Mutations in a minibinder against a bacterial PaaI family thioesterase

Target thioesterase: MVAVESGRIRMRLSLRPEHLAPNGFLHAAVMITLADTACGYGALANLPQGASNFTTVELKCNFLGTARDGAIACDATPVHLGRSTQVWDAEVRDEASGQRLAMFRCTQLVLWPRS

Starting binder: SNADEEVLRLLEALLFVMKNKDFMSKEEAMSRLESIKKKAKEALKKYPDNPEIQVVLKNVLRVAKQNMEIVQQ

Folding the sequences together gives this model.
């Protein structure tokens, strides 16, 4: 399920065995990648007029749970949409149960072309 | 929805070019940006009654055009 509404980005990932760590838990990196991607799409969709790009300068992720199968969903929402920076939150959940698996926040530096 | 999926494919394609232009020729980057611009214009006509999608598609179009100017420099 993928949605773009009210400045939000929703993404989902169907889990496969390669997404699991050797201990059988979801790789932390998989959740970070999903959240970072959703926030990146959000930043692009909300890039201020005249800006040409952005780059991530900070991210933080807190892992609160895991999943082994089914799908995970990520909702990215804007916290701050400035000319120089944007701050994005994302939340990763088990799609079936609604259990929160990760909380993610990142800061994007907005890049402006030279005149 | 079909509109949401189409917009996200455009965001993915545009972000790919924006982040990877150093790994491709100017010709390849321009070709990808032209395709994105064309598809964004077509999508604007396809989904006229969805104001959130319209805003995002106009932004995609604007950013694609800005990056075309940068690639040509």
């Amino acid at each position: 399920m993928v949605a773009v509404e009210s400045g939000r980005i929703r993404m989902r990932l169907s889990l496969r065995p390669e997404h699991l760590a050797p201990n059988g838990f979801l790789h932390a990196a998989v959740m970070i990648t999903l959240a970072d991607t959703a926030c990146g799409y959000g930043a692009l969709a909300n890039l201020p007029q005249g800006a040409s790009n952005f780059t991530t300068v900070e991210l933080k992720c807190n892992f609160l749970g895991t999943a082994r199968d089914g799908a995970i969903a990520c909702d990215a929402t804007p916290v701050h949409l400035g000319r120089s920076t944007q701050v994005w939150d994302a939340e990763v959940r088990d799609e079936a149960s609604g259990q929160r698996l990760a909380m993610f926040r990142c800061t994007q530096l907005v890049l402006w072309p030279r005149s | 929805s079909n509109a949401d999926e189409e917009v996200l494919r455009l965001l993915e394609a545009l972000l790919f070019v924006m982040k990877n232009k150093d790994f491709m020729s100017k010709e390849e980057a321009m070709s990808r940006l032209e395709s994105i611009k064309k598809k964004a214009k077509e999508a604007l006509k396809k989904y006229p009654d969805n104001p959130e999608i319209q805003v995002v598609l106009k932004n995609v179009l604007r950013v694609a055009k800005q990056n075309m100017e940068i690639v040509q420099q």

Every structure and binding outcome here was predicted by computation, and none was measured.

1. The first candidate combined E12L in helix 1 with K21R in a loop. Glu12 had rested against target Tyr41, and Lys21 had grazed target Asn53. This binder was predicted to stick far worse than the starting design, which remained the incumbent. It could not be placed reliably on the target, so no contacts explained the loss.

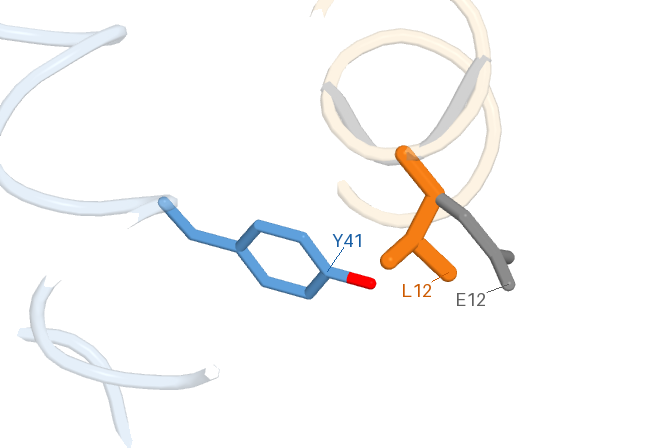
E12L beside target Tyr41, with the candidate laid onto the earlier pose, the old side chain gray, the new one orange and target residues blue. Only one of the repeated predictions is pictured each time, with dashes for its possible hydrogen bonds; some don't hold up in repeat predictions, and the text doesn't count them.

2. Next, M18R was examined in helix 1, where Met18 had touched target Leu44 and Asn53 and hydrogen-bonded to Asn53 through its own backbone. Predicted binding was greatly diminished. Arg18 bonded to target Asn53 and the Phe54 backbone but lacked the original backbone bond and the Leu44 contact. A charged group probably suited this partly nonpolar site poorly.

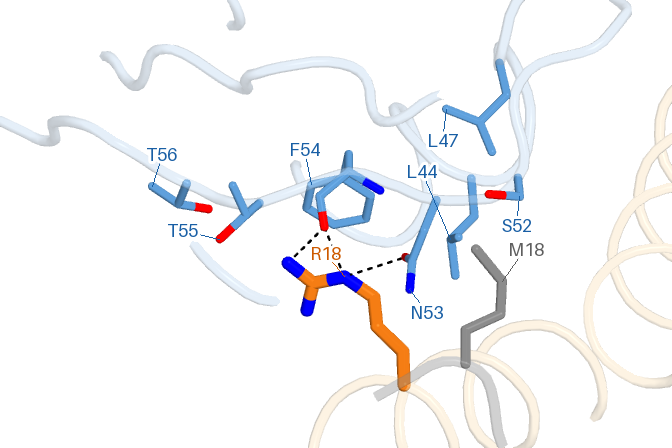
M18R among target Leu44, Asn53 and Phe54.

3. D4H changed a helix 1 aspartate that had touched target Ala3 and hydrogen-bonded to the backbone of target Val4. Computed binding went up, and this candidate became the incumbent. His4 made the same contacts with that strand, so they did not explain the gain.

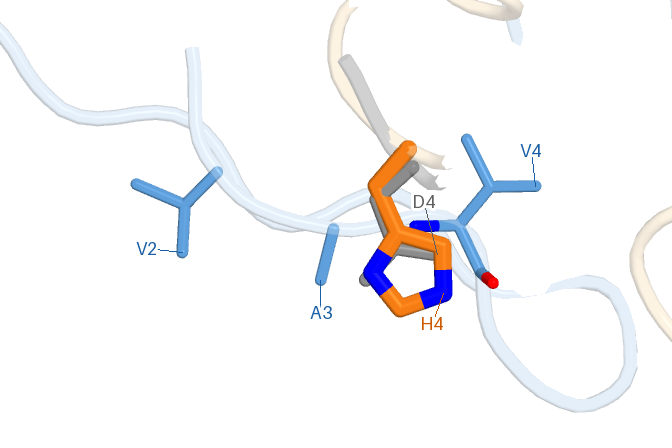
D4H beside target Val2, Ala3 and Val4.

4. Q66Y replaced a helix 3 glutamine that had lain against target Ser52. The binder bearing it was predicted to hold far less well than the incumbent. Tyr66 reached target Ser52 and Asn53, but the binder shifted, and its Met18 lost both the contact with target Leu44 and the backbone bond to Asn53. The bulky ring may not have fitted the original arrangement.

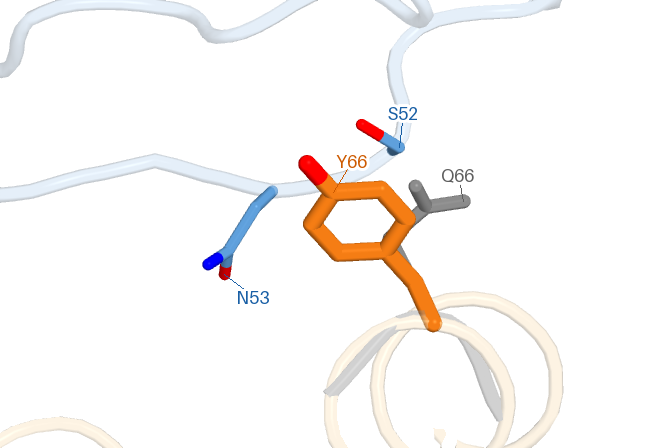
Q66Y near target Ser52 and Asn53, with the old binder laid onto the new pose.

5. L11M and Q66E were examined together. Leu11 in helix 1 had nestled against Tyr41, Leu44 and Ala45 of the target helix, and Gln66 against target Ser52. Modelled binding was essentially unaffected, and the incumbent stayed. Met11 kept those partners, while Glu66 moved to target Gly50. Methionine, flexible and nonpolar, plausibly stood in for leucine.

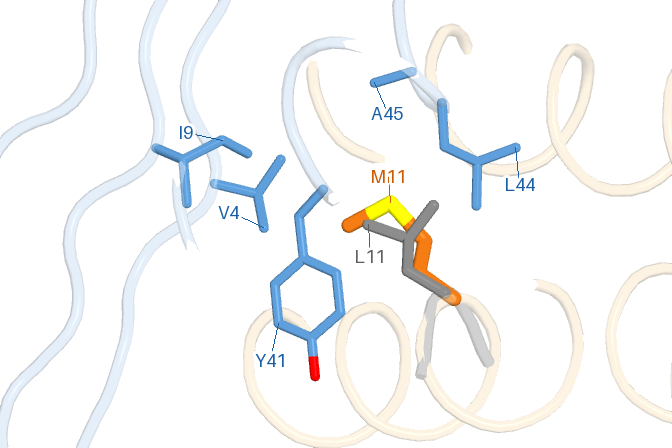
L11M facing target Tyr41, Leu44 and Ala45.

6. V55K and Q66L both lay in helix 3, where Val55 had made no lasting target contact and Gln66 had touched target Ser52. Predicted binding rose, and both mutations were carried forward. Lys55 touched and hydrogen-bonded to target Ser6, while Leu66 spread across target Gly50, Ser52 and Pro113. Either the added polar bond or the broader packing could have accounted for the gain.

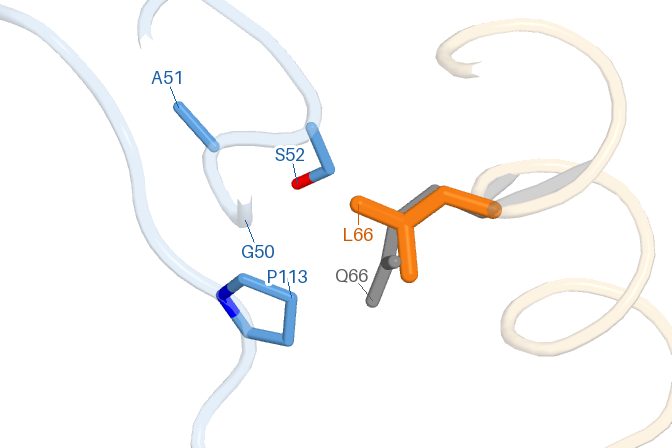
Q66L beside target Gly50, Ser52 and Pro113.

7. M18R was tried on the updated incumbent, whose Met18 touched target Leu44, Asn53 and Phe54. This binder was expected to stick far worse than the incumbent. Arg18 again traded the Leu44 contact and its backbone bond to Asn53 for other hydrogen bonds, and binder Leu14 also left target Leu44. The repeat suggested that those new bonds could not offset the cost of accommodating arginine.

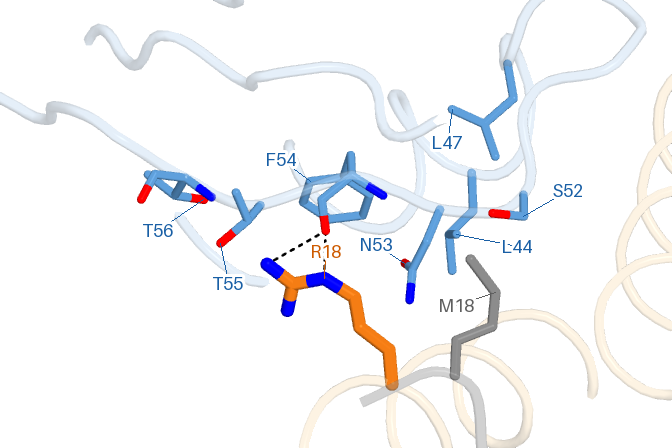
M18R with target Leu44, Asn53 and Phe54.

8. V7A and L15T were examined in helix 1. Val7 had touched target Val4, and Leu15 had covered target Gly40, Tyr41 and Phe54. Computed binding was enhanced, and the pair joined the incumbent. Ala7 still met Val4, Thr15 kept only Tyr41, and binder Leu8 gained target Met11. Smaller side chains may have let the helix settle better, though neither mutation was tested alone.

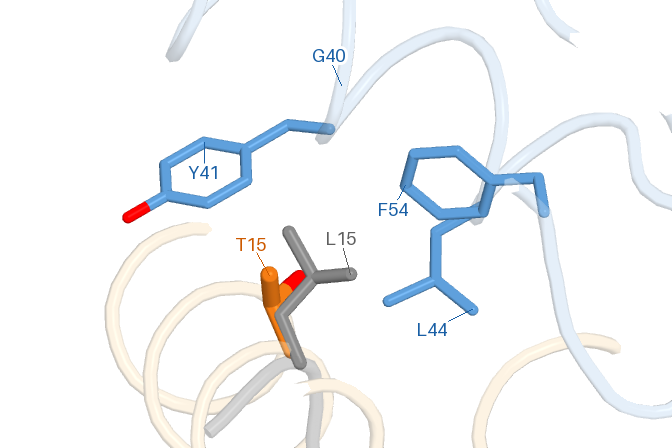
L15T near target Gly40, Tyr41 and Phe54.

9. L8Y came with L66K. Leu8 in helix 1 had sat among target Val2, Val4, Met11 and Tyr41, and Leu66 against target Gly50, Ser52 and Pro113. Predicted binding went down sharply. Tyr8 lost Val4 and Met11, and Lys66 lost Pro113. Both sites gave up nonpolar packing, and either could have been responsible.

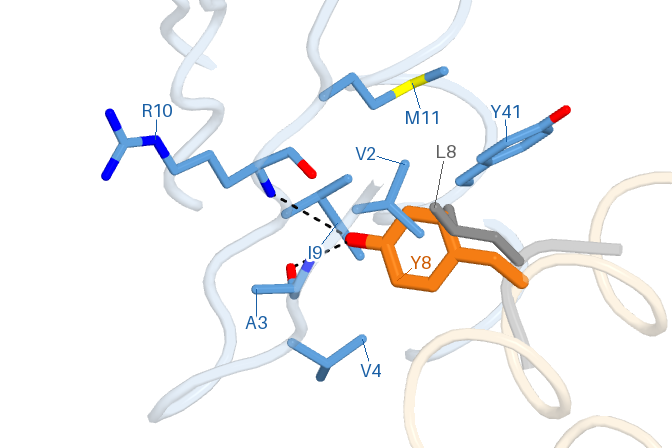
L8Y among target Val2, Val4, Met11 and Tyr41.

10. L11I was paired with N67H in helix 3. Leu11 had touched target Val4, Tyr41, Leu44 and Ala45, while Asn67 had hydrogen-bonded to the backbone of target Ser52. The resulting binder was modelled as holding far more weakly than the incumbent. His67 kept the bond, but Ile11 lost Val4 and Ala45. Branching near the backbone perhaps fitted poorly at position 11, although the histidine could also have contributed.

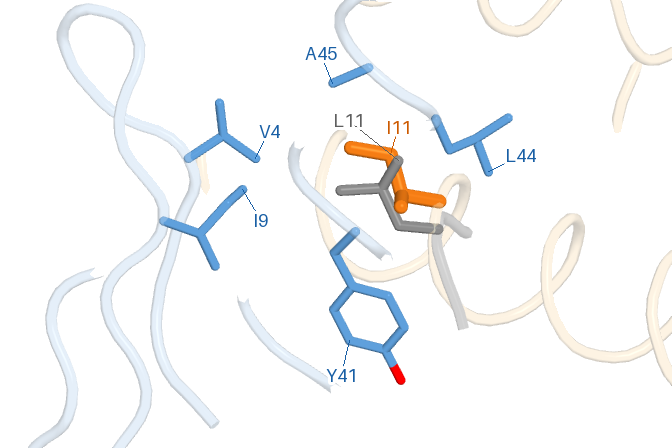
L11I facing target Val4, Tyr41, Leu44 and Ala45.

11. V56A was examined alone, at a helix 3 valine that had contacted target Val4, Glu5 and Ala45. Predicted binding was severely diminished. Ala56 only brushed Val4, and binder Glu52 lost a hydrogen bond to target Ser6. Valine probably filled a space between the target's strand and helix that alanine left open.

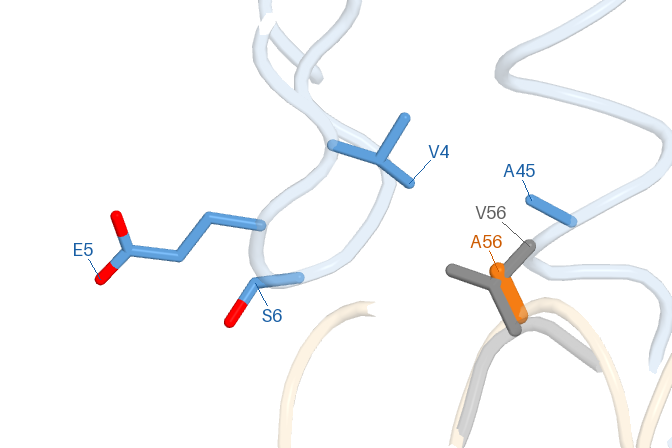
V56A beside target Val4, Glu5 and Ala45.

12. L14Y and K21H changed a helix 1 leucine that had leaned on target Leu44 and the loop lysine that had skimmed target Asn53. Computed binding fell steeply. Tyr14 kept Leu44 and bonded to the backbone of target Ser52, while His21 had no persistent partner. Binder Ala7, Leu8 and Thr15 all lost contacts, suggesting that the larger ring might have unsettled helix 1, although K21H could not be ruled out.

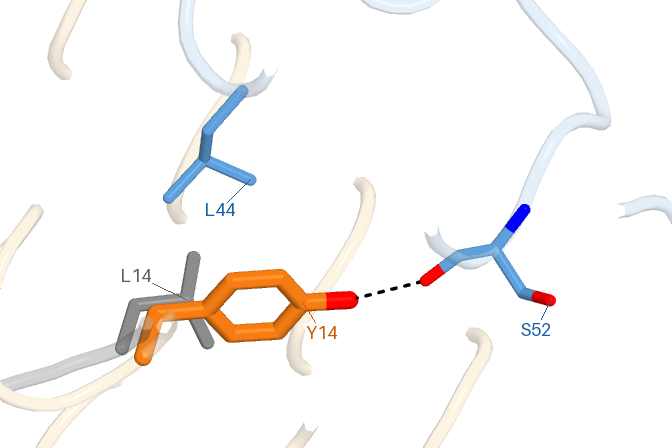
L14Y near target Leu44 and Ser52.

13. L14M and M18A altered two residues that had shared target Leu44, with Met18 also touching target Asn53 and Phe54. This binder was predicted to stick about as well as the incumbent, which was retained. Met14 kept Leu44, while Ala18 touched only Asn53 and preserved the backbone bond to it. That bond, or the absence of charge, seemed more important than bulk at position 18, unless Met14 compensated.

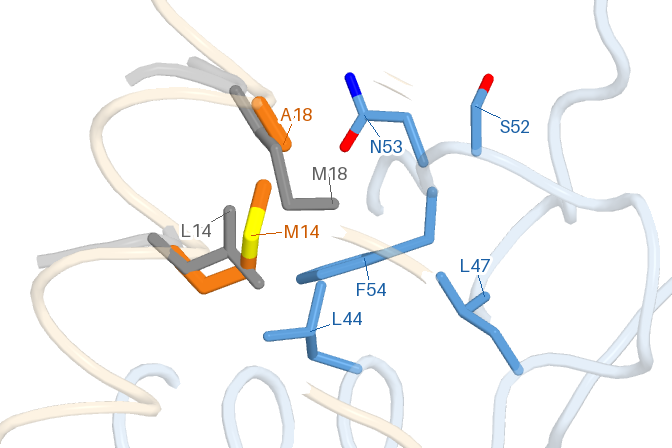
M18A and L14M beside target Leu44, Asn53 and Phe54.

14. H4Y and M18D were examined together. His4 had lain along target Val2, Ala3 and Val4, bonding to the Val4 backbone, and Met18 had met target Leu44, Asn53 and Phe54. Modelled binding was greatly reduced. Tyr4 touched only Val4, without the bond, and Asp18 made just a hydrogen bond to Asn53. The result fitted an aversion to charge at position 18, though the looser grip on the strand may also have mattered.

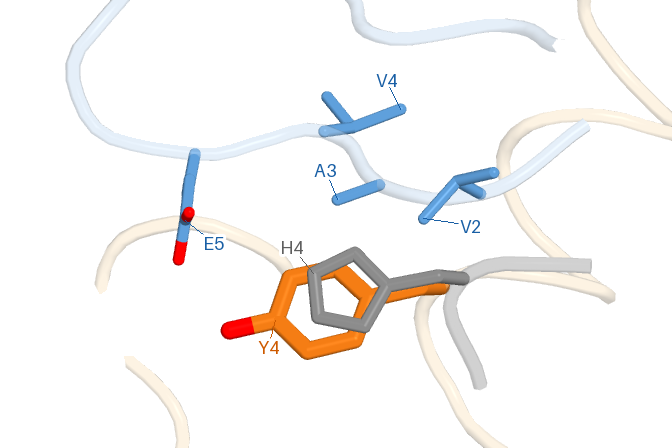
H4Y alongside target Val2, Ala3 and Val4.

15. H4R accompanied E52L. His4 had held the target strand from Val2 to Val4, while Glu52 in helix 3 had touched target Glu5 and hydrogen-bonded to the side chain and backbone of target Ser6. Predicted binding dropped a long way. Arg4 found no stable partner, and Leu52 touched only Val4. Lost hydrogen bonds at either position were a likely cause.

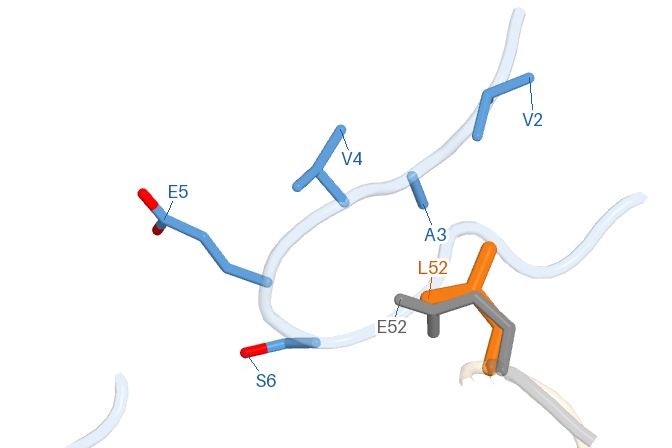
E52L near target Val4, Glu5 and Ser6.

16. L8Y was combined with N67H. Leu8 had contacted target Val2, Val4, Met11 and Tyr41, and Asn67 the backbone of target Ser52. The binder carrying both was expected to stick far worse than the incumbent. His67 preserved the hydrogen bond, but Tyr8 touched only target Met1 and Tyr41. Tyrosine again seemed too large for the nonpolar cluster, though neither mutation was ever isolated.

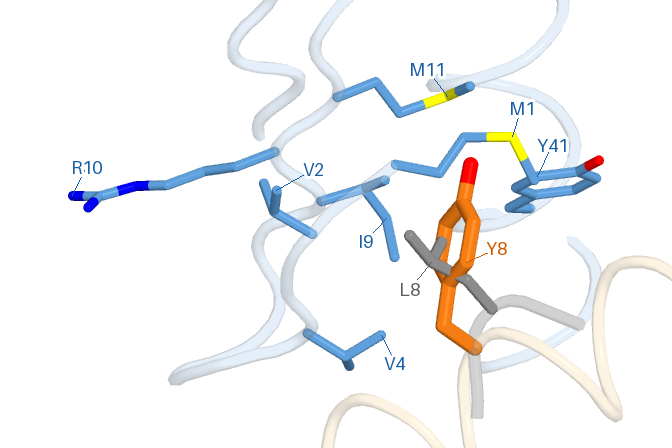
L8Y with target Met1, Val2, Val4, Met11 and Tyr41.

17. E52R and N59Y were examined in helix 3. Glu52 had engaged target Glu5 and Ser6, and Asn59 had hydrogen-bonded to the backbone of target Leu44 and Ala45. Computed binding was heavily diminished. No trustworthy arrangement of the complex emerged, so disruption of those polar contacts remained only a guess.

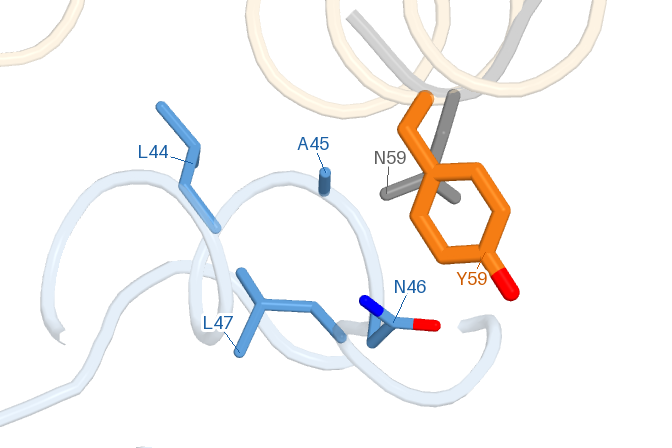
N59Y near target Leu44 and Ala45, with the candidate laid onto the earlier pose.

The best design was candidate 8, which carried D4H, V7A, L15T, V55K and Q66L. It was predicted to bind far better than the starting design, and its interface was modelled with confidence.

Final binder: SNAHEEALRLLEALTFVMKNKDFMSKEEAMSRLESIKKKAKEALKKYPDNPEIQKVLKNVLRVAKLNMEIVQQ

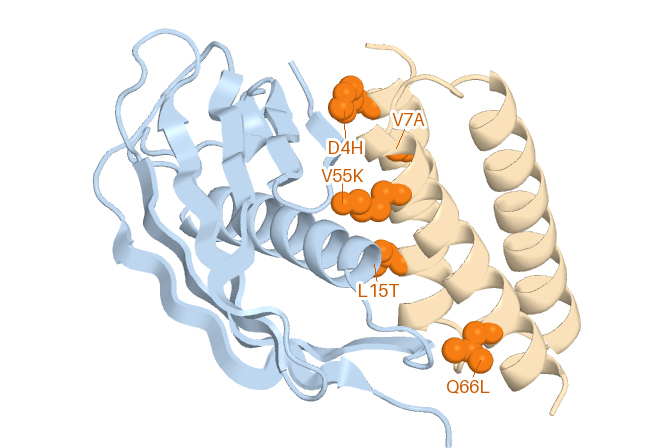
The whole final complex, with the target pale blue, the binder pale orange and the side chains that differ from the start as orange spheres.

The predictions favored a nonpolar center, with binder Leu8, Leu11, Leu14 and Val56 covering target Val2, Val4, Met11, Tyr41, Leu44 and Ala45. Medium-sized hydrophobic side chains suited these positions, and methionine appeared tolerable at 11 and 14. Alanine at 56 was clearly disfavored. Tyrosine at 8 or 14 and isoleucine at 11 also fared badly, though always alongside another mutation. Nearby, the smaller Ala7 and Thr15 were favored as a pair.

Around that center, the preferred binder hydrogen-bonded to the target backbone through His4, Glu52, Asn59, Arg62 and Asn67, and combined Lys55 beside target Ser6 with Leu66 beside target Pro113. Binder position 18 did best with an uncharged residue that kept its backbone bond to target Asn53. The predictions argued against arginine at 18 and tyrosine at 66 and, less directly, against aspartate at 18 or replacing His4, Glu52, Asn59 or Asn67 with the residues tried.